# Tuning a minibinder against N-(5'-phosphoribosyl)anthranilate isomerase

The target is N-(5'-phosphoribosyl)anthranilate isomerase, an enzyme of tryptophan biosynthesis: MKVKVCGITKRDDLEALVELGADYAGFIFYNRSPRFVGNRLDGRTVREAGKNIGKVGVFVNADVQQVLQTVKDYGLDAVQLHGDESIAFCQQLRLTVPVIKVFPVDANGFQNAAPYLPHSDYFLFDTASKEYGGTGKQFNWELLNNYKLDKPFFLSGGIGPDDVEAIQRWRHKSLFALDVNSRFEISPGVKDMEKVGTFLKAIKKEPVKVK

The starting design is a 71-residue minibinder: MEFSREERALAERFERLMLQSFRDWKQLFRYYEEQGSFDEGTFEELVREMMQFVREERREFFERLRALRRR

Predicted starting complex, target first:
Amino acid sequence: MKVKVCGITKRDDLEALVELGADYAGFIFYNRSPRFVGNRLDGRTVREAGKNIGKVGVFVNADVQQVLQTVKDYGLDAVQLHGDESIAFCQQLRLTVPVIKVFPVDANGFQNAAPYLPHSDYFLFDTASKEYGGTGKQFNWELLNNYKLDKPFFLSGGIGPDDVEAIQRWRHKSLFALDVNSRFEISPGVKDMEKVGTFLKAIKKEPVKVK
Amino acid sequence: MEFSREERALAERFERLMLQSFRDWKQLFRYYEEQGSFDEGTFEELVREMMQFVREERREFFERLRALRRR
């Protein structure tokens, strides 16, 4: 099971993720987010400290050229489009960098992701919110049992330290990685690395036998 | 003429992207077929969209290639 830890704003936290063997670190480039990375870590620091971890930039309705420049400045390995980005927006980025397209999930399910298949490298499913930036609440993962596509996805939305057994029991065949953030923080943008480390050890153990 | 490392990387990325995208297009056609409402109009629209995708990816590739090449 792969794990992405999003909302990184401190060099020490990034270095700890590398040491703990996290698969991805997420950096939020939406300036209304309390976890906005802009003035906290620069591209040189992220390149240096994050040399041995996948670096994912998170954007909300940014301009394509701003995204491309940020990819270059920060050495991003993928971009996560967490707004209302169109198919055309996704297509313009894919020759530069892998694209993760986000689909919000509410009580009624999620929008039809199929048209994005040829324009994304991954999908991400997160709890729907009236505001961008997540709520820390979970959605009913059984709603994703209706996801029949082969496109690998990240599971996001309120995943916490106590969810290991539930995730392993549920485990969808297209599940690529977990995306964790607020439930692993001391405060917004500051990770609790003991919680992160404990979770990583538990989730990366040999999984429960799949039927 | 020698291709730069950057030009070679771009070409390899384009090839991988196109191969993956054709698998995704195949799945998309299958998805609409399985919904039980895959008629002539839907098929023609999907073919048109796929052809537009190929044209746009080709355009993006050559624009990027020109930007890498020395004048």
């Amino acid at each position: 099971m792969k794990v992405k830890v999003c909302g990184i704003t401190k060099r020490d936290d990034l270095e700890a993720l590398v040491e703990l063997g996290a698969d991805y670190a997420g950096f939020i480039f939406y300036n209304r987010s309390p976890r906005f990375v802009g003035n906290r870590l620069d591209g040189r620091t992220v390149r240096e400290a994050g040399k041995n971890i996948g670096k994912v930039g998170v954007f909300v309705n940014a301009d394509v050229q701003q995204v491309l420049q940020t990819v270059k400045d920060y050495g991003l390995d993928a971009v996560q489009l967490h707004g209302d980005e169109s198919i055309a927006f996704c297509q313009q980025l894919r020759l530069t960098v892998p694209v993760i397209k986000v689909f919000p999930v509410d009580a009624n399910g999620f929008q039809n992701a199929a048209p994005y298949l040829p324009h994304s490298d991954y999908f991400l499913f997160d709890t729907a919110s009236k505001e961008y930036g997540g709520t820390g609440k979970q959605f009913n993962w059984e709603l994703l049992n209706n996801y029949k596509l082969d496109k690998p996805f990240f599971l996001s939305g309120g995943i916490g330290p106590d969810d290991v057994e539930a995730i392993q029991r549920w485990r969808h065949k297209s599940l690529f990685a977990l995306d964790v953030n607020s439930r692993f923080e001391i405060s917004p943008g500051v990770k609790d690395m003991e919680k992160v480390g404990t979770f990583l050890k538990a989730i990366k153990k040999e999984p429960v036998k799949v039927k | 003429m020698e291709f730069s490392r950057e030009e070679r990387a771009l070409a390899e990325r384009f090839e991988r992207l196109m191969l993956q995208s054709f698998r995704d297009w195949k799945q998309l056609f299958r998805y609409y077929e399985e919904q039980g409402s895959f008629d002539e109009g839907t098929f023609e629209e999907l073919v048109r969209e796929m052809m537009q995708f190929v044209r746009e990816e080709r355009r993006e590739f050559f624009e990027r290639l020109r930007a890498l090449r020395r004048r």

The binder lays two helices against the target. Helix 1 runs past the target's Arg94 and Leu95, across Ala114, Leu117 and Pro118, to a loop carrying Asp150 and Lys151. Helix 2 meets the target around Gln91, Leu95 and His119.

All structures and binding effects here are a prediction model's estimates, and none has been measured. Every mutation is in the binder, and each design is built on and compared with the baseline, the best sequence so far.

## Design 1

Glu60 to Arg is predicted to boost binding. On helix 2, the glutamate only grazes the target's Gln92 and Leu95, while the arginine rests against Gln92, probably thanks to its longer reach. Although the binder's Arg64 loses touch with the target's Leu95, this design becomes the baseline.

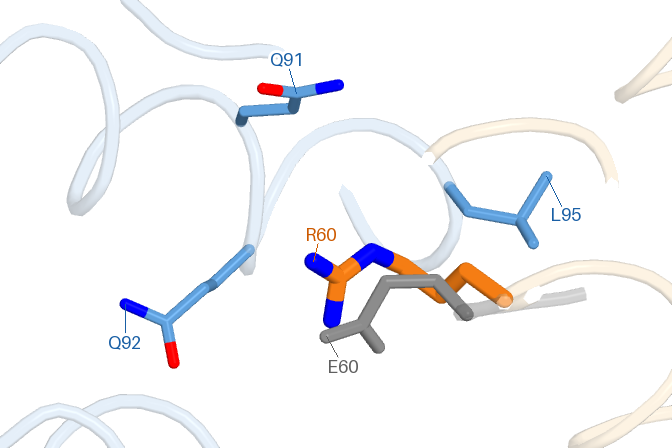
Glu60 to Arg near the target's Gln91, Gln92 and Leu95, with the old side chain gray, the new one orange and target residues blue. Dashes in these pictures mark polar contacts in a single prediction; the text counts only contacts that most of the models share.

## Design 2

With Leu28 to Tyr, Tyr31 to Lys, Phe53 to Asp and Arg60 to Lys, computed binding goes down sharply. The model can no longer place the binder reliably. In the baseline, Leu28 covers the target's Ala114, Leu117 and Pro118, Tyr31 lies on Asn112 and Ala114, and Phe53 on Gln91 and His119. Swapping two of those rings for charges could be costly, but no single mutation can be blamed.

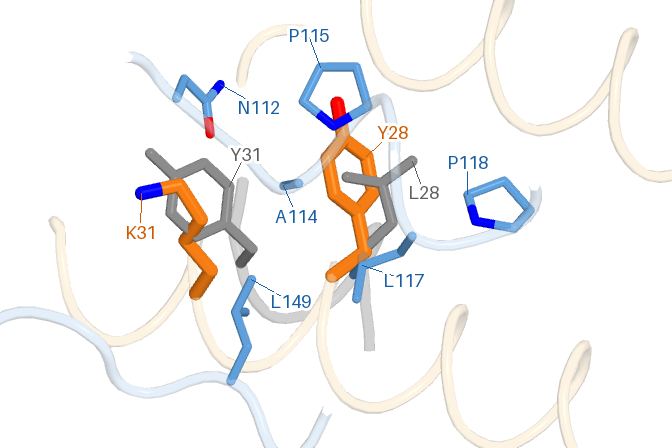
Leu28 to Tyr and Tyr31 to Lys beside the target's Asn112, Ala114, Leu117 and Pro118.

## Design 3

Trp25 to Phe has a negative predicted effect. Both rings sit against the target's Pro118, so the contacts don't explain the loss. Prolines stack well on aromatic faces, and tryptophan may simply offer a broader one. Trp25 stays.

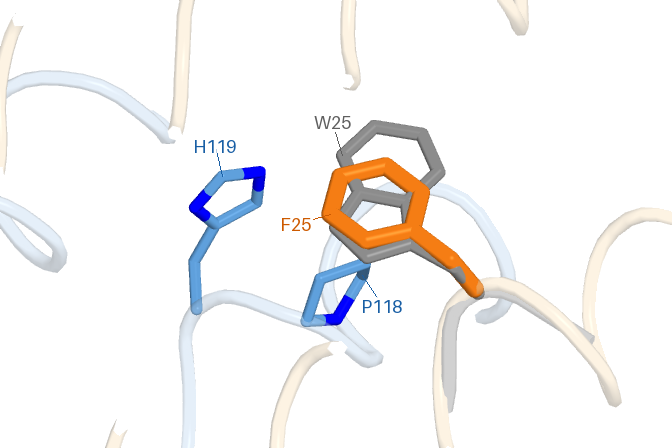
Trp25 to Phe next to the target's Pro118 and His119.

## Design 4

Arg5 to Pro, Leu17 to Val and Tyr31 to Trp together are predicted to stabilize the complex. Position 5 has no lasting target contact either way, and Val17 keeps the leucine's contacts with the target's Arg94 and Leu95. Trp31 gives up the tyrosine's hydrogen bond to the target's Asn112 and lies against Gln111 and Ala114.

The binder's Arg13 also gains a contact with the target's Pro98 and a salt bridge to Asp121, though it now sits near the like-charged Arg94. The larger ring at 31 and this new bridge are both plausible contributors. All three mutations enter the baseline.

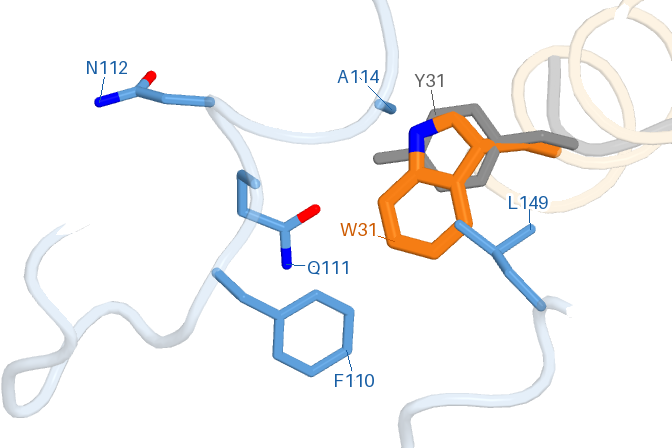
Tyr31 to Trp among the target's Gln111, Asn112, Ala114 and Leu149.

## Design 5

Ser21 to Leu, Arg23 to Met, Asp24 to Val and Phe53 to Tyr make the binder far less likely to bind, by the model. No dependable binding mode emerges. In the baseline, Ser21 hydrogen-bonds to the backbone of the target's Pro118, and Asp24 forms a salt bridge with its Lys151. Nonpolar side chains can do neither, which may account for the drop.

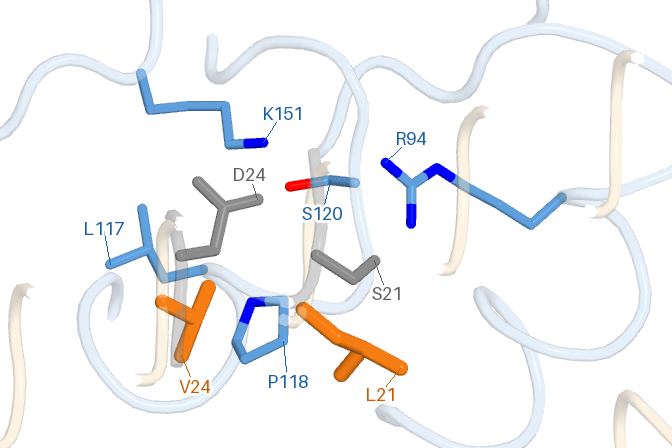
Asp24 to Val and Ser21 to Leu, laid onto the earlier pose, near the target's Arg94, Pro118 and Lys151.

## Design 6

Combining Val17 to Ile, Asp24 to Ala, Gln27 to His and Glu56 to Arg is predicted to diminish binding greatly. The binder's position becomes uncertain. Again the acid that pairs with the target's Lys151 is gone, this time along with Gln27, which hydrogen-bonds to the target's Asp150. Together, these changes may loosen the hold on that loop.

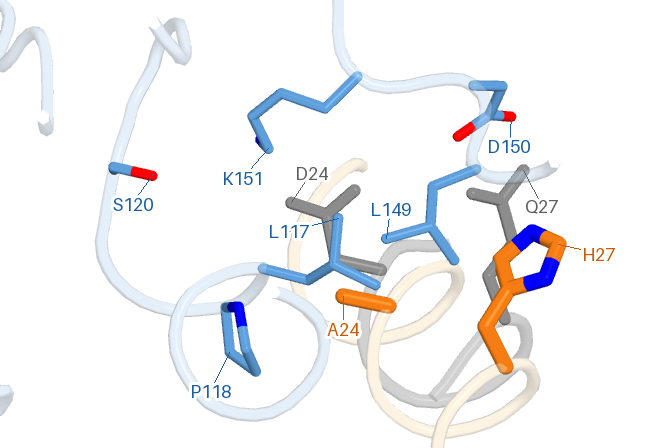
Gln27 to His and Asp24 to Ala by the target's Leu149, Asp150 and Lys151.

## Design 7

For Arg13 to Leu, Leu28 to Lys, Glu56 to Asp and Phe61 to Leu, the predicted effect is strongly negative. The model finds no convincing placement. Leu13 cannot form a salt bridge with the target's Asp121, and Lys28 brings a charge to the spot facing its nonpolar Ala114, Pro115 and Pro118. These seem likelier causes than the changes at 56 and 61, which hardly reach the target.

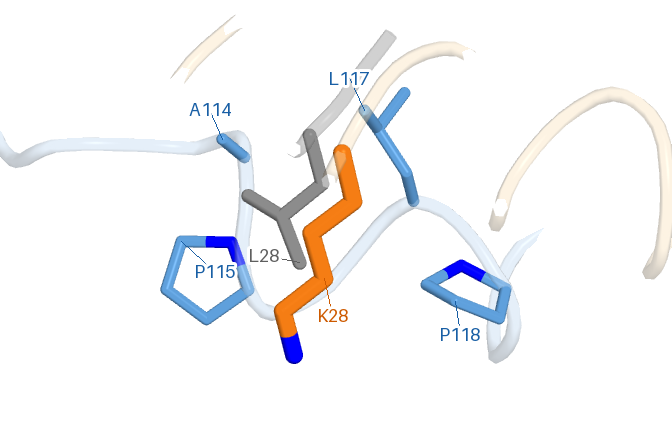
Leu28 to Lys opposite the target's Ala114, Pro115, Leu117 and Pro118.

## Design 8

Computed binding falls steeply with Val17 to Thr, Leu28 to Val and Phe61 to Thr. The complex has no trustworthy arrangement. Threonine adds a hydroxyl where Val17 meets the target's Leu95, and valine at 28 may be too short for the target's Ala114 and Pro118. All three new residues are also beta-branched, a shape helices tend to disfavor.

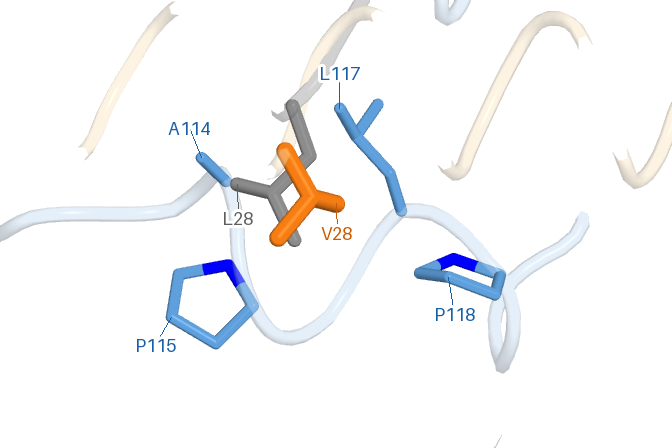
Leu28 to Val facing the target's Ala114, Pro115 and Pro118.

## Design 9

Phe14 to Tyr, Gln27 to Lys, Thr42 to Val and Val47 to Leu leave computed binding about level. Tyr14 touches the target's Leu95 as phenylalanine does, and positions 42 and 47 stay off the interface. Lys27 replaces glutamine's hydrogen bonds to the target's Asp150 with a salt bridge, apparently an even trade. The baseline is unchanged.

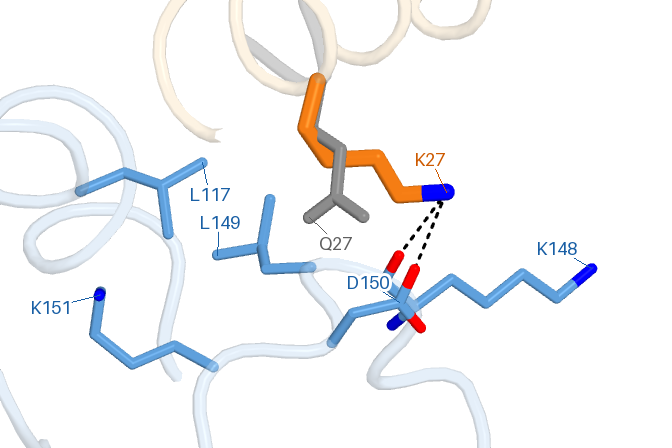
Gln27 to Lys near the target's Leu117, Leu149 and Asp150.

## Design 10

Gln35 to Pro is predicted to destabilize the complex severely. The glutamine only brushes the target's Gln111, and proline makes no consistent contact. That small loss hardly explains the result. Proline lacks the backbone NH that a helix needs, so it may distort helix 1 just beyond the binder's Trp31.

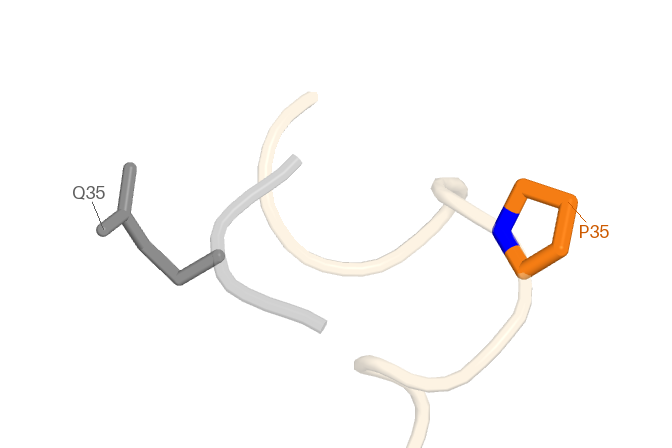
Gln35 to Pro, with the old binder laid onto the new pose and no target residue close enough to draw.

## Design 11

By the model, Arg13 to Asp, Tyr32 to Trp, Phe53 to Asn and Arg60 to Thr make binding much less likely. The binder shifts on the target. Asp13 keeps none of the arginine's contacts, and its charge would repel the target's Asp121. Thr60 loses the target's Gln91 and Gln92, while Asn53 only skims its His119. The unmutated binder residues Phe14, Val17 and Ser21 lose contacts too.

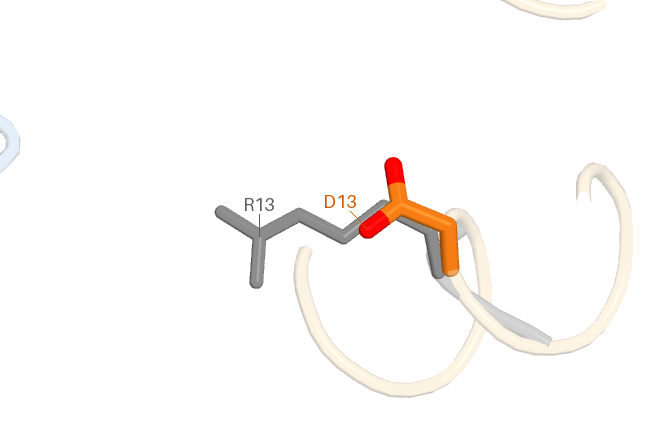
Arg13 to Asp, with the old binder laid onto the new pose and no target residue near enough to show.

## Design 12

Arg13 to Lys, Leu28 to Gln and Gln35 to Lys send computed binding far down. The model cannot settle on a bound position. Lysine keeps the charge at 13 but may not reproduce arginine's simultaneous bonds to the target's Asp121 and Arg94 backbone. Gln28, meanwhile, offers a polar amide to a nonpolar patch.

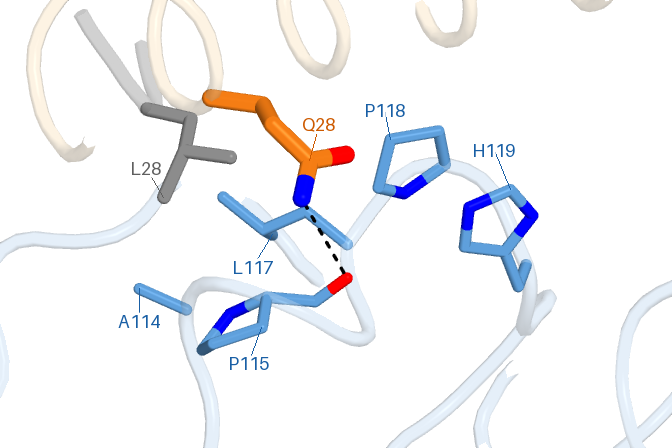
Leu28 to Gln beside the target's Ala114, Pro115 and Pro118.

## Design 13

Trp25 to Phe, Gln27 to Lys, Phe53 to Trp and Arg64 to Leu have essentially no net predicted effect. Lys27 again pairs with the target's Asp150, and Trp53 lies against its Gln91 and His119. Leu64 trades a hydrogen bond to the target's Thr96 for contact with Leu95. Phe25, still on the target's Pro118, was unfavorable alone, so the other mutations may offset it. None is carried forward.

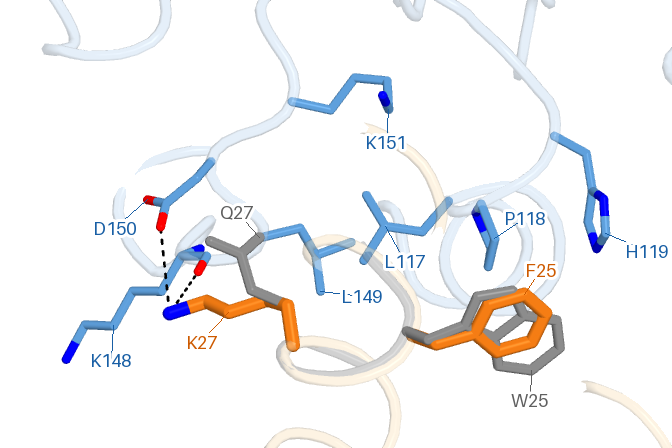
Gln27 to Lys and Trp25 to Phe near the target's Pro118, Leu149 and Asp150.

## Design 14

The set of Phe14 to Lys, Tyr32 to Lys and Arg60 to Pro is predicted to diminish binding sharply. Lys14 still reaches the target's Leu95, but brings a charge to a greasy neighbor. Pro60 loses the target's Gln91 and Gln92 and may kink helix 2, where the binder's Glu57 also lets go of the target's Gln91.

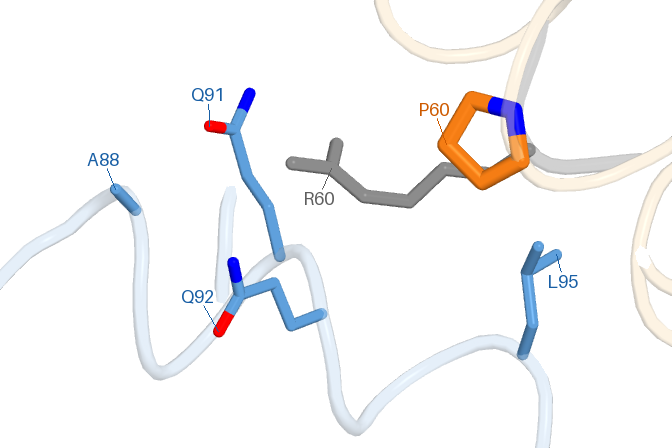
Arg60 to Pro by the target's Gln91, Gln92 and Leu95.

## Design 15

Trp25 to Phe, Phe53 to Leu, Arg60 to Tyr and Phe61 to Gly are predicted to destabilize the complex greatly. Phe25 stays on the target's Pro118, but helix 2 loses much of its grip. Leu53 and Tyr60 make only glancing contacts, and the binder's Glu57 releases the target's Gln91. Glycine at 61 may also weaken the helix itself.

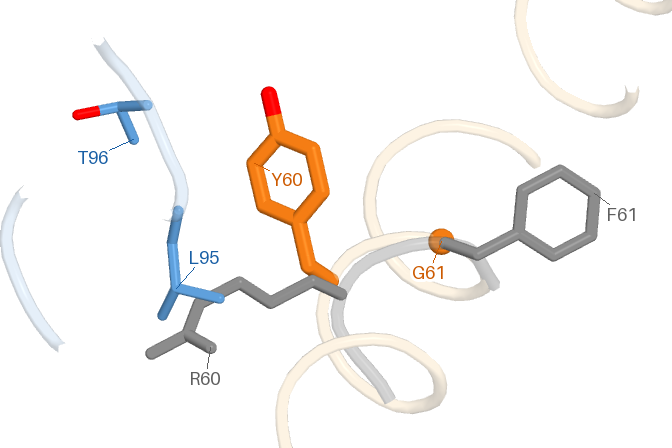
Arg60 to Tyr and Phe61 to Gly near the target's Leu95 and Thr96, with the old binder laid onto the new pose.

## Design 16

With Phe3 to Leu, Phe14 to Tyr, Glu57 to Thr and Arg64 to Leu, computed binding goes up. Position 3 remains off the interface, and Tyr14 stays on the target's Leu95. Thr57 and Leu64 give up hydrogen bonds to the target's Gln91 and Thr96, respectively, and both close in on Leu95. The binder's Arg60 joins them and hydrogen-bonds to the backbone of the target's Gln92.

Fuller burial of that target leucine probably explains the gain. Tyr14 and Leu64 each appeared in a neutral design, so the credit belongs to the combination, which becomes the baseline.

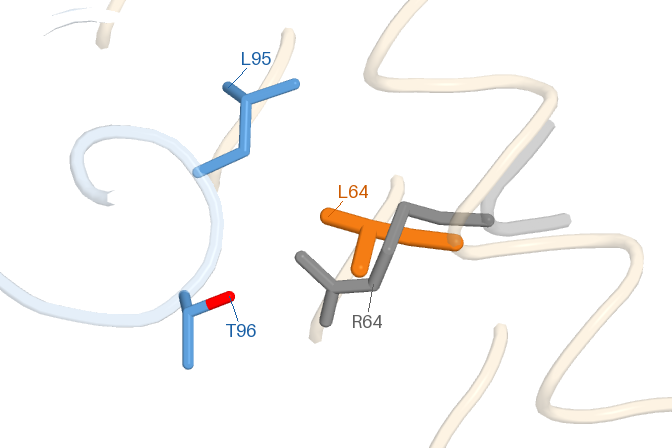
Arg64 to Leu next to the target's Leu95 and Thr96.

## Design 17

The predicted effect of Trp25 to Tyr, Leu28 to His and Arg71 to Ala is heavily negative. Tyr25 still meets the target's Pro118, but His28 loses that proline and keeps only Ala114. The binder's Trp31 also slips off the target's Gln111. Ala71 removes a like-charge encounter with the target's Lys72, but any benefit seems outweighed by the poorer fit along helix 1.

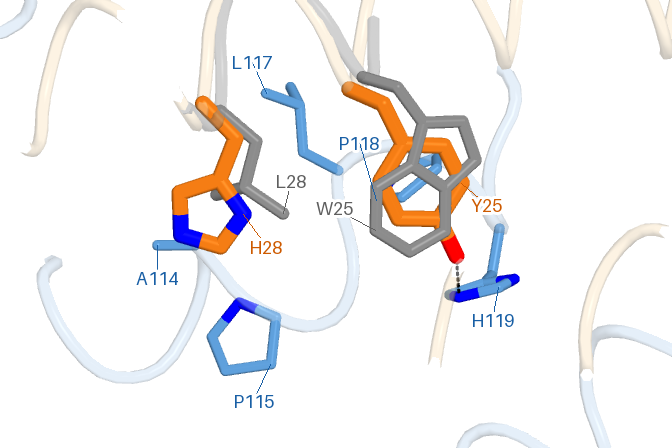
Leu28 to His and Trp25 to Tyr facing the target's Ala114, Leu117 and Pro118.

## What this target wants

The best overall is design 16, which carries the mutations of designs 1 and 4 along with its own: MELSPEERALAERYERVMLQSFRDWKQLFRWYEEQGSFDEGTFEELVREMMQFVRETRRRFFELLRALRRR

The model is confident in its interface and rates it far more likely to bind than the starting design.

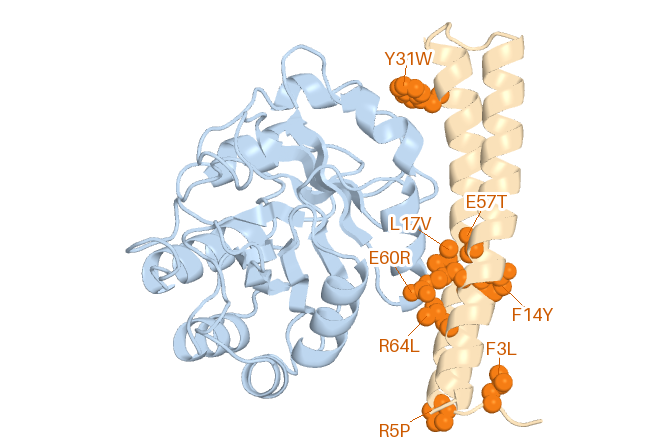
The final complex, with the target pale blue, the binder pale orange and side chains that differ from the start as orange spheres.

The predictions favor covering two nonpolar areas of the target. Its Leu95 is surrounded by the binder's Tyr14, Val17, Thr57, Leu64 and the long chain of Arg60. Its surface around Ala114 and Pro118 suits tryptophans at binder positions 25 and 31, with leucine at 28. Every design replacing Leu28 has much lower computed binding, though each carries other mutations too.

Around these areas, the model favors matched polar partners: the binder's Arg13 for the target's Asp121, Asp24 for the target's Lys151, and Gln or Lys at 27 for the target's Asp150. Arginine at 60 reaches the target's Gln92, while Phe, or possibly Trp, at 53 covers its His119.

The predictions argue against removing the salt bridges at 13 and 24, putting polar residues at 28, or shrinking the rings at 25 and 53. They also disfavor proline at 35 and, less directly, proline or glycine at 60 and 61, where the binder probably needs an intact helix to hold its contacts in place.